Designing a nanobody against an eL8/eL30/eS12/Gadd45 domain protein

The target is a ribosomal protein eL8/eL30/eS12/Gadd45 domain-containing protein from a Clostridia bacterium, and the sequence used may be one domain of it.

Target sequence: MKIPDRVKTFLGFAQKSGQLLTGEKAVNTGIKTGKAKLVLIATDLPEKRRLFCMRFCEERKIPFGVLGTKEEYGQILGVSPRTLLAVTEEKLAEEIRKSAKLQKDDG

The binder is a nanobody of 116 residues, numbered sequentially rather than by an antibody scheme.

Starting design: QVQLVESGGGLVQPRGSLRLSCAASGFTISDYLMSWYRQAPGKEREMVSTISISLDLTNYSDSVKGRFTISRDNAKNTVYLHMNSLKPEDTAVYYCNADNGDNNPWGQGTQVTVSS

Predicted complex (target, then binder):
Amino acid sequence: MKIPDRVKTFLGFAQKSGQLLTGEKAVNTGIKTGKAKLVLIATDLPEKRRLFCMRFCEERKIPFGVLGTKEEYGQILGVSPRTLLAVTEEKLAEEIRKSAKLQKDDG
Amino acid sequence: QVQLVESGGGLVQPRGSLRLSCAASGFTISDYLMSWYRQAPGKEREMVSTISISLDLTNYSDSVKGRFTISRDNAKNTVYLHMNSLKPEDTAVYYCNADNGDNNPWGQGTQVTVSS
């Protein structure tokens, strides 16, 4: 899935306000500690690692979406490519989830 | 009818200031992501500043940080771009944009020219 322009804008807000974790180690820690409120997974993360991240999020009841490529995320954030992002603020995560039309595990 | 009307553009000397206004009609700005974009001749349109009124968050491009301020007046249903320390590089048509996920109207633009 492509990244909607509205999602790109909210990711910029998250980055500026210090409410975005990037990279596999930081995102996994954020999921483990409960800081992650929404996880975005790049479509080009290798399947085994993508499925692990999805299961990890499901176990912790953290919303997630698989969309965009690592290069697209790098361009949005002005950094090198990123395969995993986590938004750590609840309202911002909700806006991104709605703008990307993502659903929770059961919903 | 949904409409955005920019105003306040003009000719200004370097290091001068301008305030652009974007008056919205047909919808309430508080429900939208409001942005200023600009396009210089021969260049691609670029984001200048964005405000989420509901989240009370703003962002700026690196080229304008510290010089431009986005603000709003909900009672007037208007968004502003306060431009200070203007440079010739700021010369462009400035566009107002609104986005609520379903509708994404654009204004017609207002010209800002900073003399060299």

The site is largely helical, with the target's oily Phe10, Phe13 and Leu92 alongside its positively charged Arg6, Lys16 and Lys91. At the start, the nanobody reaches it through Leu33 in the CDR1 loop, several CDR2 residues, and Asp99 in CDR3. All structures and outcomes here are computed, with each effect coming from a comparison of predicted interfaces and none from measurement. Each step makes replacements in the baseline, meaning the best design so far, and is judged against it.

What happens with S52M in CDR2 and G101N in CDR3? Predicted affinity rises sharply, and both replacements enter the baseline. The binder's Ser52 meets only the target's Phe13, whereas the long, flexible Met52 also reaches Phe10, Lys91 and Leu92, plausibly filling out a hydrophobic patch. Gly101 only grazes the target's Arg6, but Asn101 forms a hydrogen bond with the backbone of the target's Lys98. Nearby, the binder's Leu55 trades Phe10 for Glu89, and its Thr50 leaves Thr9. Either replacement, or both, could account for the gain.

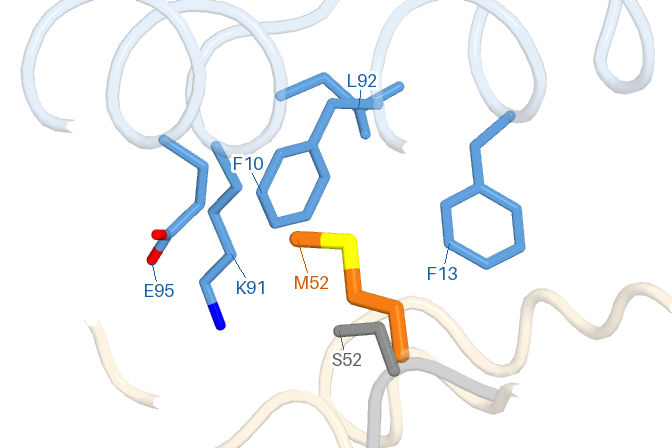
S52M is shown with the old side chain in gray, the new one in orange, and target residues Phe10, Phe13, Lys91, Leu92 and Glu95 in blue. Only one of the repeated predictions is pictured each time, with dashes for its possible hydrogen bonds; some don't hold up in repeat predictions, and the text doesn't count them.

How do L55V and L57I, both in CDR2, compare? The pair ranks far lower, and the model cannot place the nanobody reliably. In the baseline, Leu55 lies against the target's Glu89, Lys91 and Leu92, and Leu57 against its Phe13, Ser17 and Leu92. Valine and isoleucine are still hydrophobic but branch closer to the backbone, so shape may matter as well as oiliness.

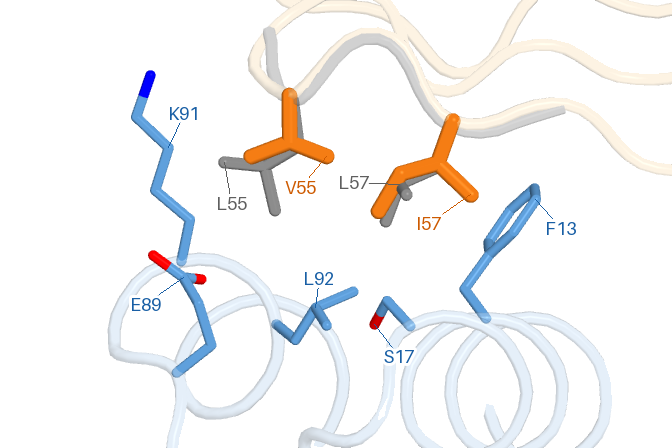
L55V and L57I are laid onto the baseline pose, beside target residues Phe13, Ser17, Glu89, Lys91 and Leu92.

What about M52V with S54Q? This step ranks far worse, with no dependable binding arrangement. Valine probably lacks the reach that lets Met52 span the target's Phe10, Phe13, Lys91 and Leu92. Glutamine also adds length where the binder's small Ser54 sits against Lys91, so the cause could lie at either position.

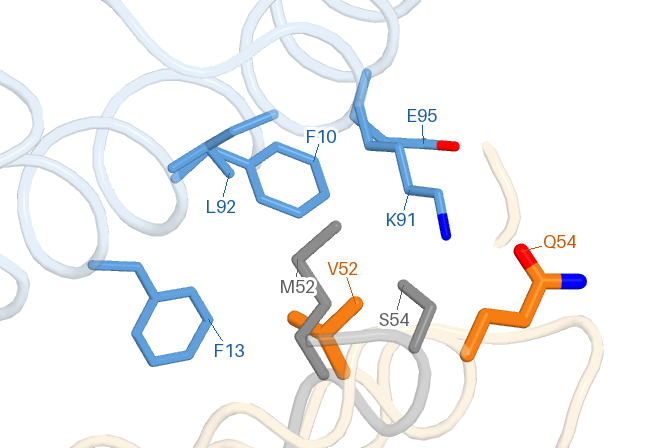
M52V and S54Q appear with target residues Phe10, Phe13, Lys91 and Leu92.

Where do S54R and L55I lead? Predicted affinity falls, and the nanobody adopts a different pose. Ser54's contact with the target's Lys91 gives way to an Arg54 close to the target's Arg6, where the two positive charges may repel. Ile55 rests on the target's Phe10 and Glu95 instead of Glu89 and Leu92, and its backbone forms a hydrogen bond with Lys91.

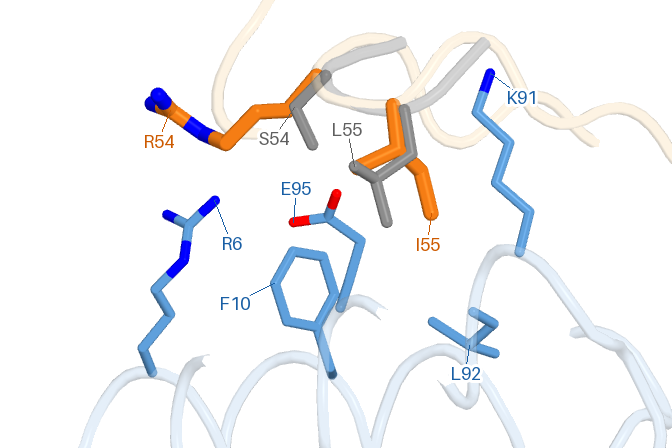
S54R and L55I are shown near target residues Arg6, Phe10, Lys91 and Glu95, with the old binder laid onto the new pose.

How does the design respond to S54W in CDR2 and D99Y in CDR3? It ranks much lower and docks differently. The baseline's Asp99 lies against the target's Arg6, holding it with a salt bridge and a hydrogen bond from its own backbone. Uncharged Tyr99 sits instead on the target's Gly12, Phe13 and Lys16, while position 54, now tryptophan, moves from Lys91 to Phe10 and Glu95. The new aromatic contacts apparently do not make up for what is lost.

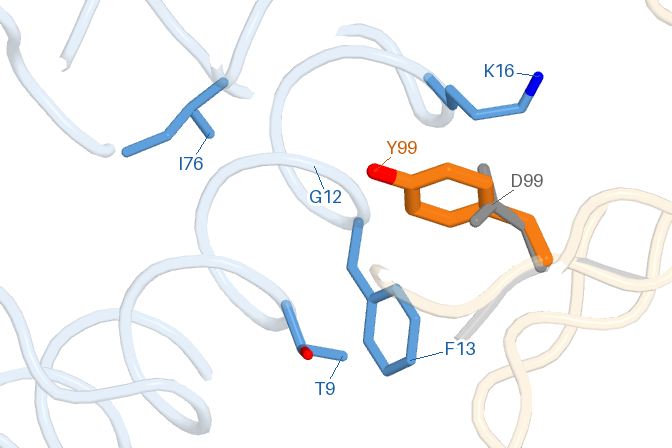
D99Y is shown with target residues Gly12, Phe13 and Lys16, the old binder laid onto the new pose.

What comes of the neighboring replacements L57I and T58G? Predicted affinity falls steeply, and the pose becomes uncertain. Thr58 bonds to the target's Lys16 through its backbone, which glycine could also do, but the added flexibility may loosen CDR2. Isoleucine may also fit the target's Phe13, Ser17 and Leu92 less well than Leu57 does.

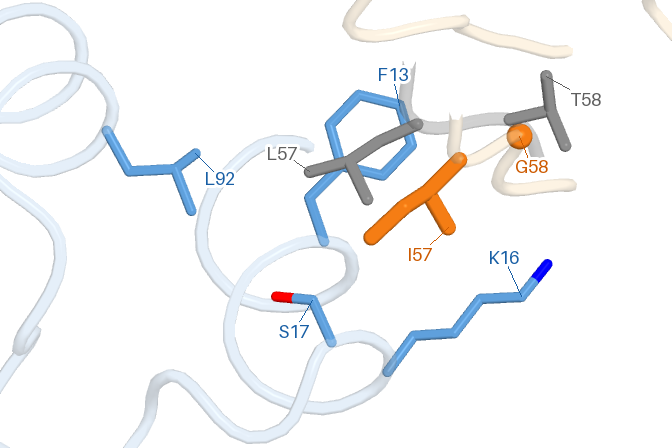
L57I and T58G appear beside target residues Phe13, Lys16, Ser17 and Leu92.

What if L33F in CDR1 accompanies L57G? The variant ranks far below the baseline and has no trustworthy placement. Leu33 nestles against the target's Phe10 and Phe13, where a rigid ring might crowd the fit. Glycine at 57 removes the side chain covering the target's Phe13 and Leu92, which could be costly by itself.

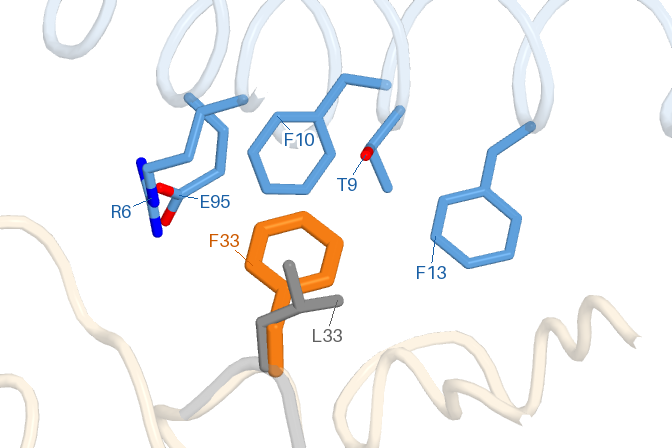
L33F is laid onto the baseline pose near target residues Thr9, Phe10 and Phe13.

How do L33V and N101S fare? They rank worse. Val33 still touches the target's Phe10 and Phe13, as leucine does. Ser101, however, only brushes the target's Arg6 and Lys98, without Asn101's hydrogen bond to the Lys98 backbone, perhaps because serine is too short. The binder also loses the backbone bond from Asp99 to Arg6 and the contact of Leu55 with Glu89. A looser CDR3 is a plausible explanation, though valine may contribute.

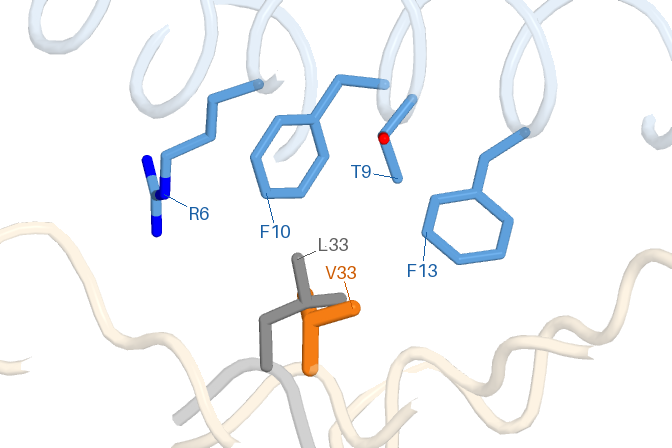
L33V is shown among target residues Arg6, Thr9, Phe10 and Phe13.

What do D99F and N101T do in CDR3? Predicted affinity drops a long way, and no convincing complex emerges. Phenylalanine cannot reproduce Asp99's salt bridge with the target's Arg6, and threonine may not reach the target's Lys98 backbone as Asn101 does. Both polar attachments of this loop are therefore at risk together.

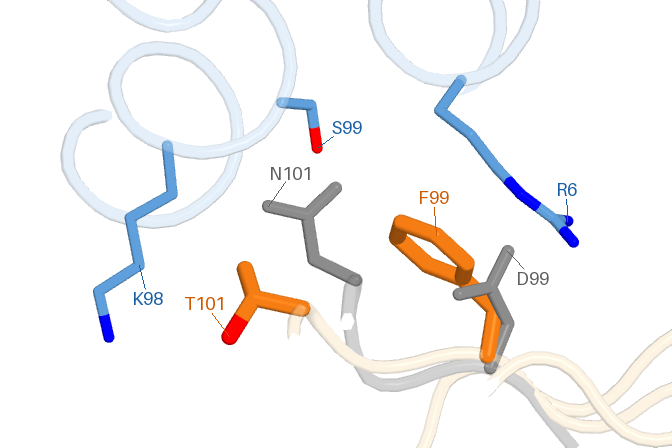
D99F and N101T appear with target residues Arg6, Lys98 and Ser99.

What is the effect of L33I with N100G? The design ranks lower, and its pose shifts. Ile33 keeps the target's Phe10 but loses Phe13. Asn100 hardly meets the target's Arg6, whereas the backbone of Gly100 forms a hydrogen bond with its Glu95. The binder's Tyr37 and Asn59 gain hydrogen bonds to Arg6 and Thr9 respectively, and its Leu57 reaches Lys16. Yet Met52 leaves Phe10, and Leu55 leaves Glu89 and Leu92. The lost packing seems to outweigh the new bonds.

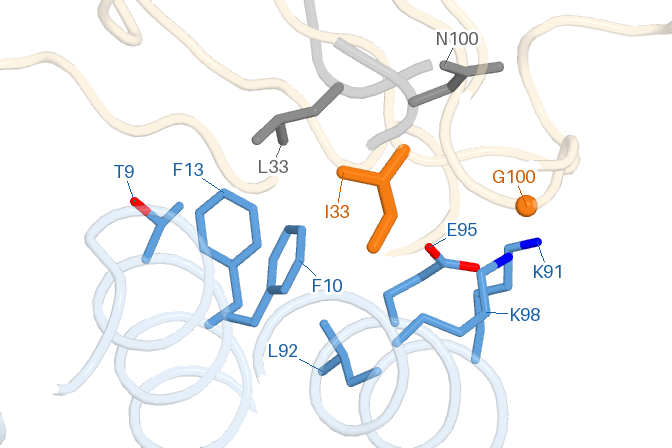
L33I and N100G are shown with target residues Phe10, Phe13 and Glu95.

How does L33V behave when paired with L55I? This combination ranks far worse, and its docking is unresolved. Each replacement has appeared in a variant that kept a pose but ranked lower. Together they reshape the binder's contacts with both the target's Phe10 and Phe13 and its stretch around Leu92, perhaps leaving too little of the original fit.

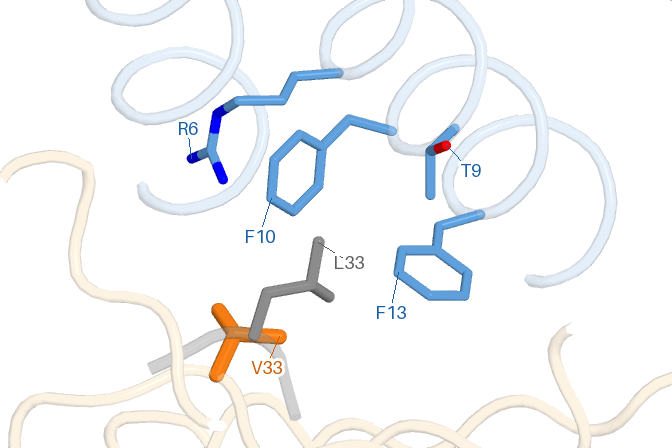
L33V appears beside target residues Thr9, Phe10 and Phe13.

What follows from L55R and L57S? Predicted affinity is much lower, with no settled orientation. Both of the baseline's leucines touch the target's Leu92, and both replacements are polar. Arginine might pair with the target's Glu89 but would also approach its positive Lys91, while serine offers little to cover Phe13.

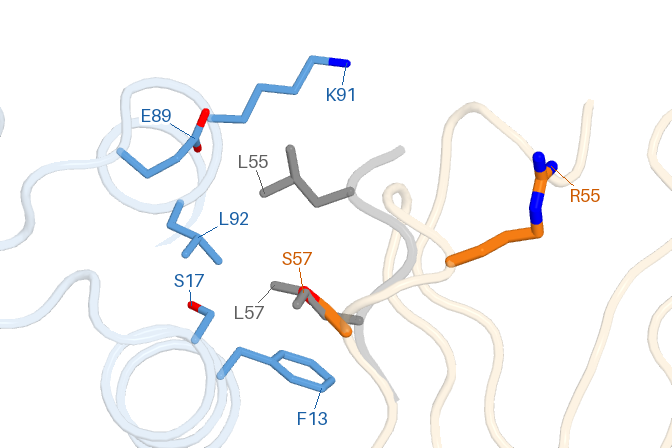
L55R and L57S are laid onto the baseline pose near target residues Phe13, Glu89, Lys91 and Leu92.

What about S54T in CDR2 with N103R in CDR3? The design ranks higher, and this pair joins S52M and G101N in the baseline. Ser54 rests against the target's Lys91, while Thr54 only skims it, and neither asparagine nor arginine at 103 makes lasting contact with the target. The contacts do not explain the gain, and neither replacement is tested alone.

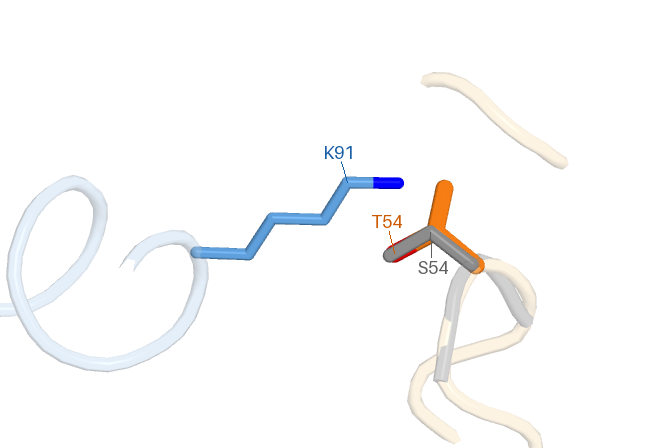
S54T is shown next to the target's Lys91.

How do L33R and D99Y compare with this baseline? They rank far lower, and the model finds no reliable pose. Leu33 now lies against the target's Thr9, Phe10 and Phe13, a mostly nonpolar setting that is probably poor for a charged arginine. Tyrosine at 99 also removes the negative charge that pairs with the target's Arg6.

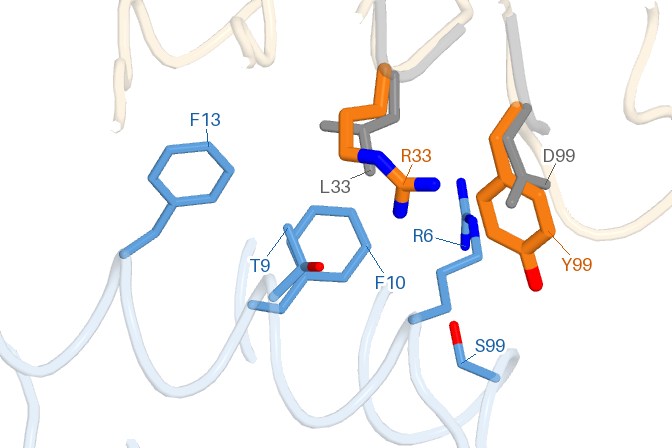
L33R and D99Y are laid onto the baseline pose among target residues Arg6, Thr9, Phe10 and Phe13.

What happens with D99N and N100T? Predicted affinity falls sharply, leaving the placement in doubt. Asparagine is about the size of aspartate but cannot form its salt bridge with the target's Arg6. Since the binder's Asn100 only grazes Arg6, the lost charge is the likelier cause, although threonine could alter the loop's shape.

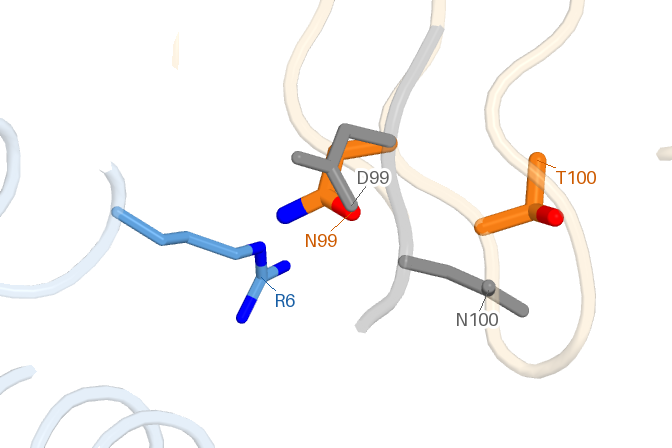
D99N and N100T are laid onto the baseline pose by the target's Arg6.

And when D99N comes with L57K? The result ranks far worse, without a credible pose. Again the binder loses its charged partner for the target's Arg6. Lysine also brings a positive charge to where Leu57 meets the target's Phe13, Ser17 and Leu92, near Lys16, which probably suits that surface poorly.

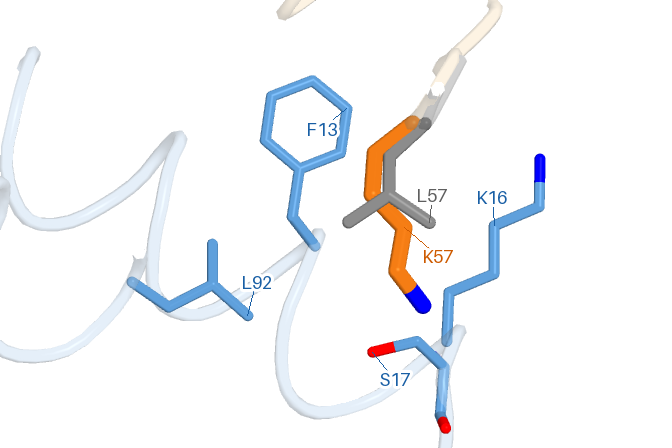
L57K is laid onto the baseline pose beside target residues Phe13, Lys16, Ser17 and Leu92.

How does the nanobody take L55Y and N100W? It ranks much lower, and the model cannot settle on a complex. In this baseline Leu55 fits against the target's Glu89 and Leu92, while Asn100 makes only glancing contact with Arg6. Large rings could disturb either loop, though without a pose this remains a guess.

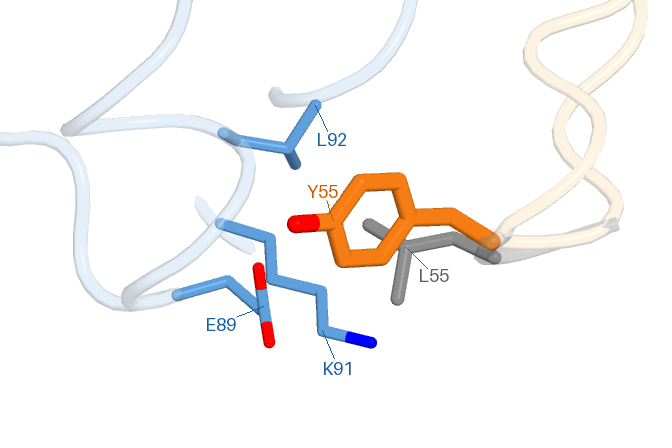
L55Y is laid onto the baseline pose near target residues Glu89, Lys91 and Leu92.

What do L57Y and D99N give together? A large fall in predicted affinity results, with no well-defined docking. Tyrosine could in principle stack with the target's Phe13, but may not fit the space Leu57 occupies by Ser17 and Leu92. Its effect cannot be separated from the loss of Asp99's salt bridge to the target's Arg6.

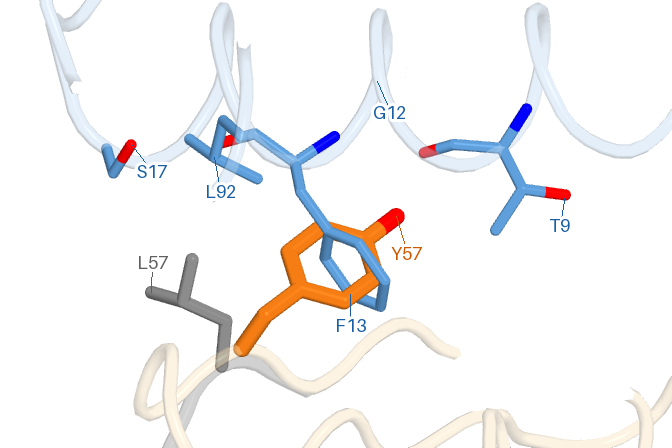
L57Y is laid onto the baseline pose with target residues Phe13, Ser17 and Leu92.

What if L57Y is combined with T50L instead? This variant also ranks far worse and cannot be positioned with confidence. Asp99 is retained, so that alone is not enough. The binder's Thr50 and Leu57 both touch the target's Phe13, and enlarging both may crowd that ring.

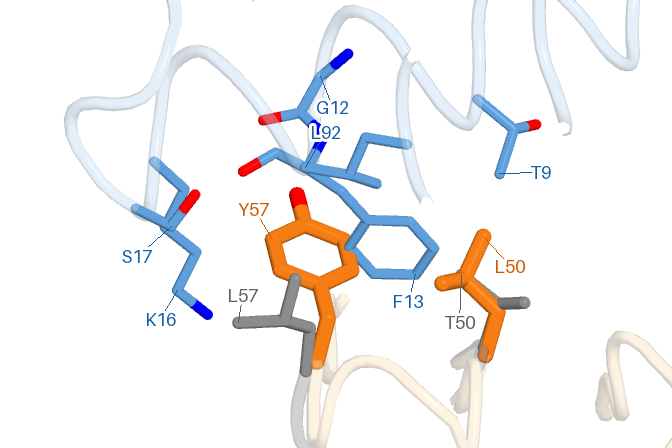
T50L and L57Y are laid onto the baseline pose around target residues Phe13, Lys16, Ser17 and Leu92.

Which design comes out best overall? It is the one carrying S52M, S54T, G101N and N103R. It ranks far higher than the start, although its predicted interface is only moderately confident.

Final design: QVQLVESGGGLVQPRGSLRLSCAASGFTISDYLMSWYRQAPGKEREMVSTIMITLDLTNYSDSVKGRFTISRDNAKNTVYLHMNSLKPEDTAVYYCNADNNDRNPWGQGTQVTVSS

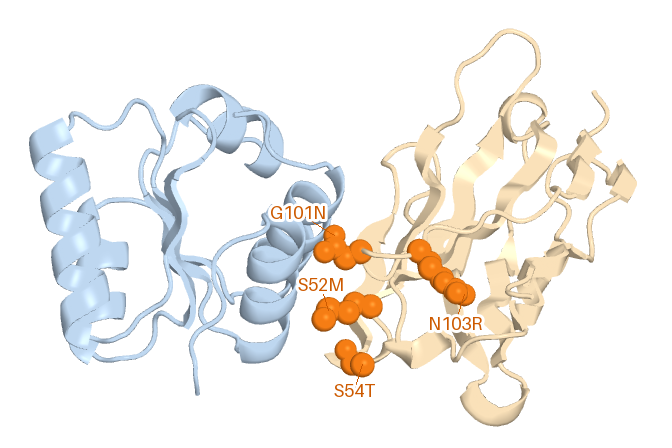
The whole final complex shows the target in pale blue, the binder in pale orange, and side chains that differ from the start as orange spheres.

What does this target want from a binder? The predictions favor closely fitted, mostly aliphatic side chains over its Phe10, Phe13 and Leu92: leucines at binder positions 33, 55 and 57, a long, flexible methionine at 52, and a compact threonine at 50. Around that core they favor polar attachments, with a negative Asp99 against the target's Arg6, Asn101 reaching the backbone of its Lys98, and the backbone of Thr58 bonding to its Lys16. A small side chain is preferred at 54. Threonine there and Arg103 belong to the best design, though their benefit is unexplained.

Because every step changes two residues, the warnings for single positions are inferences. The predictions argue against removing the charge at 99, shortening the side chains at 52 or 101, and putting bulky residues at 54. They also disfavor exchanging the interface leucines for aromatic, charged or very small residues, or even for valine or isoleucine.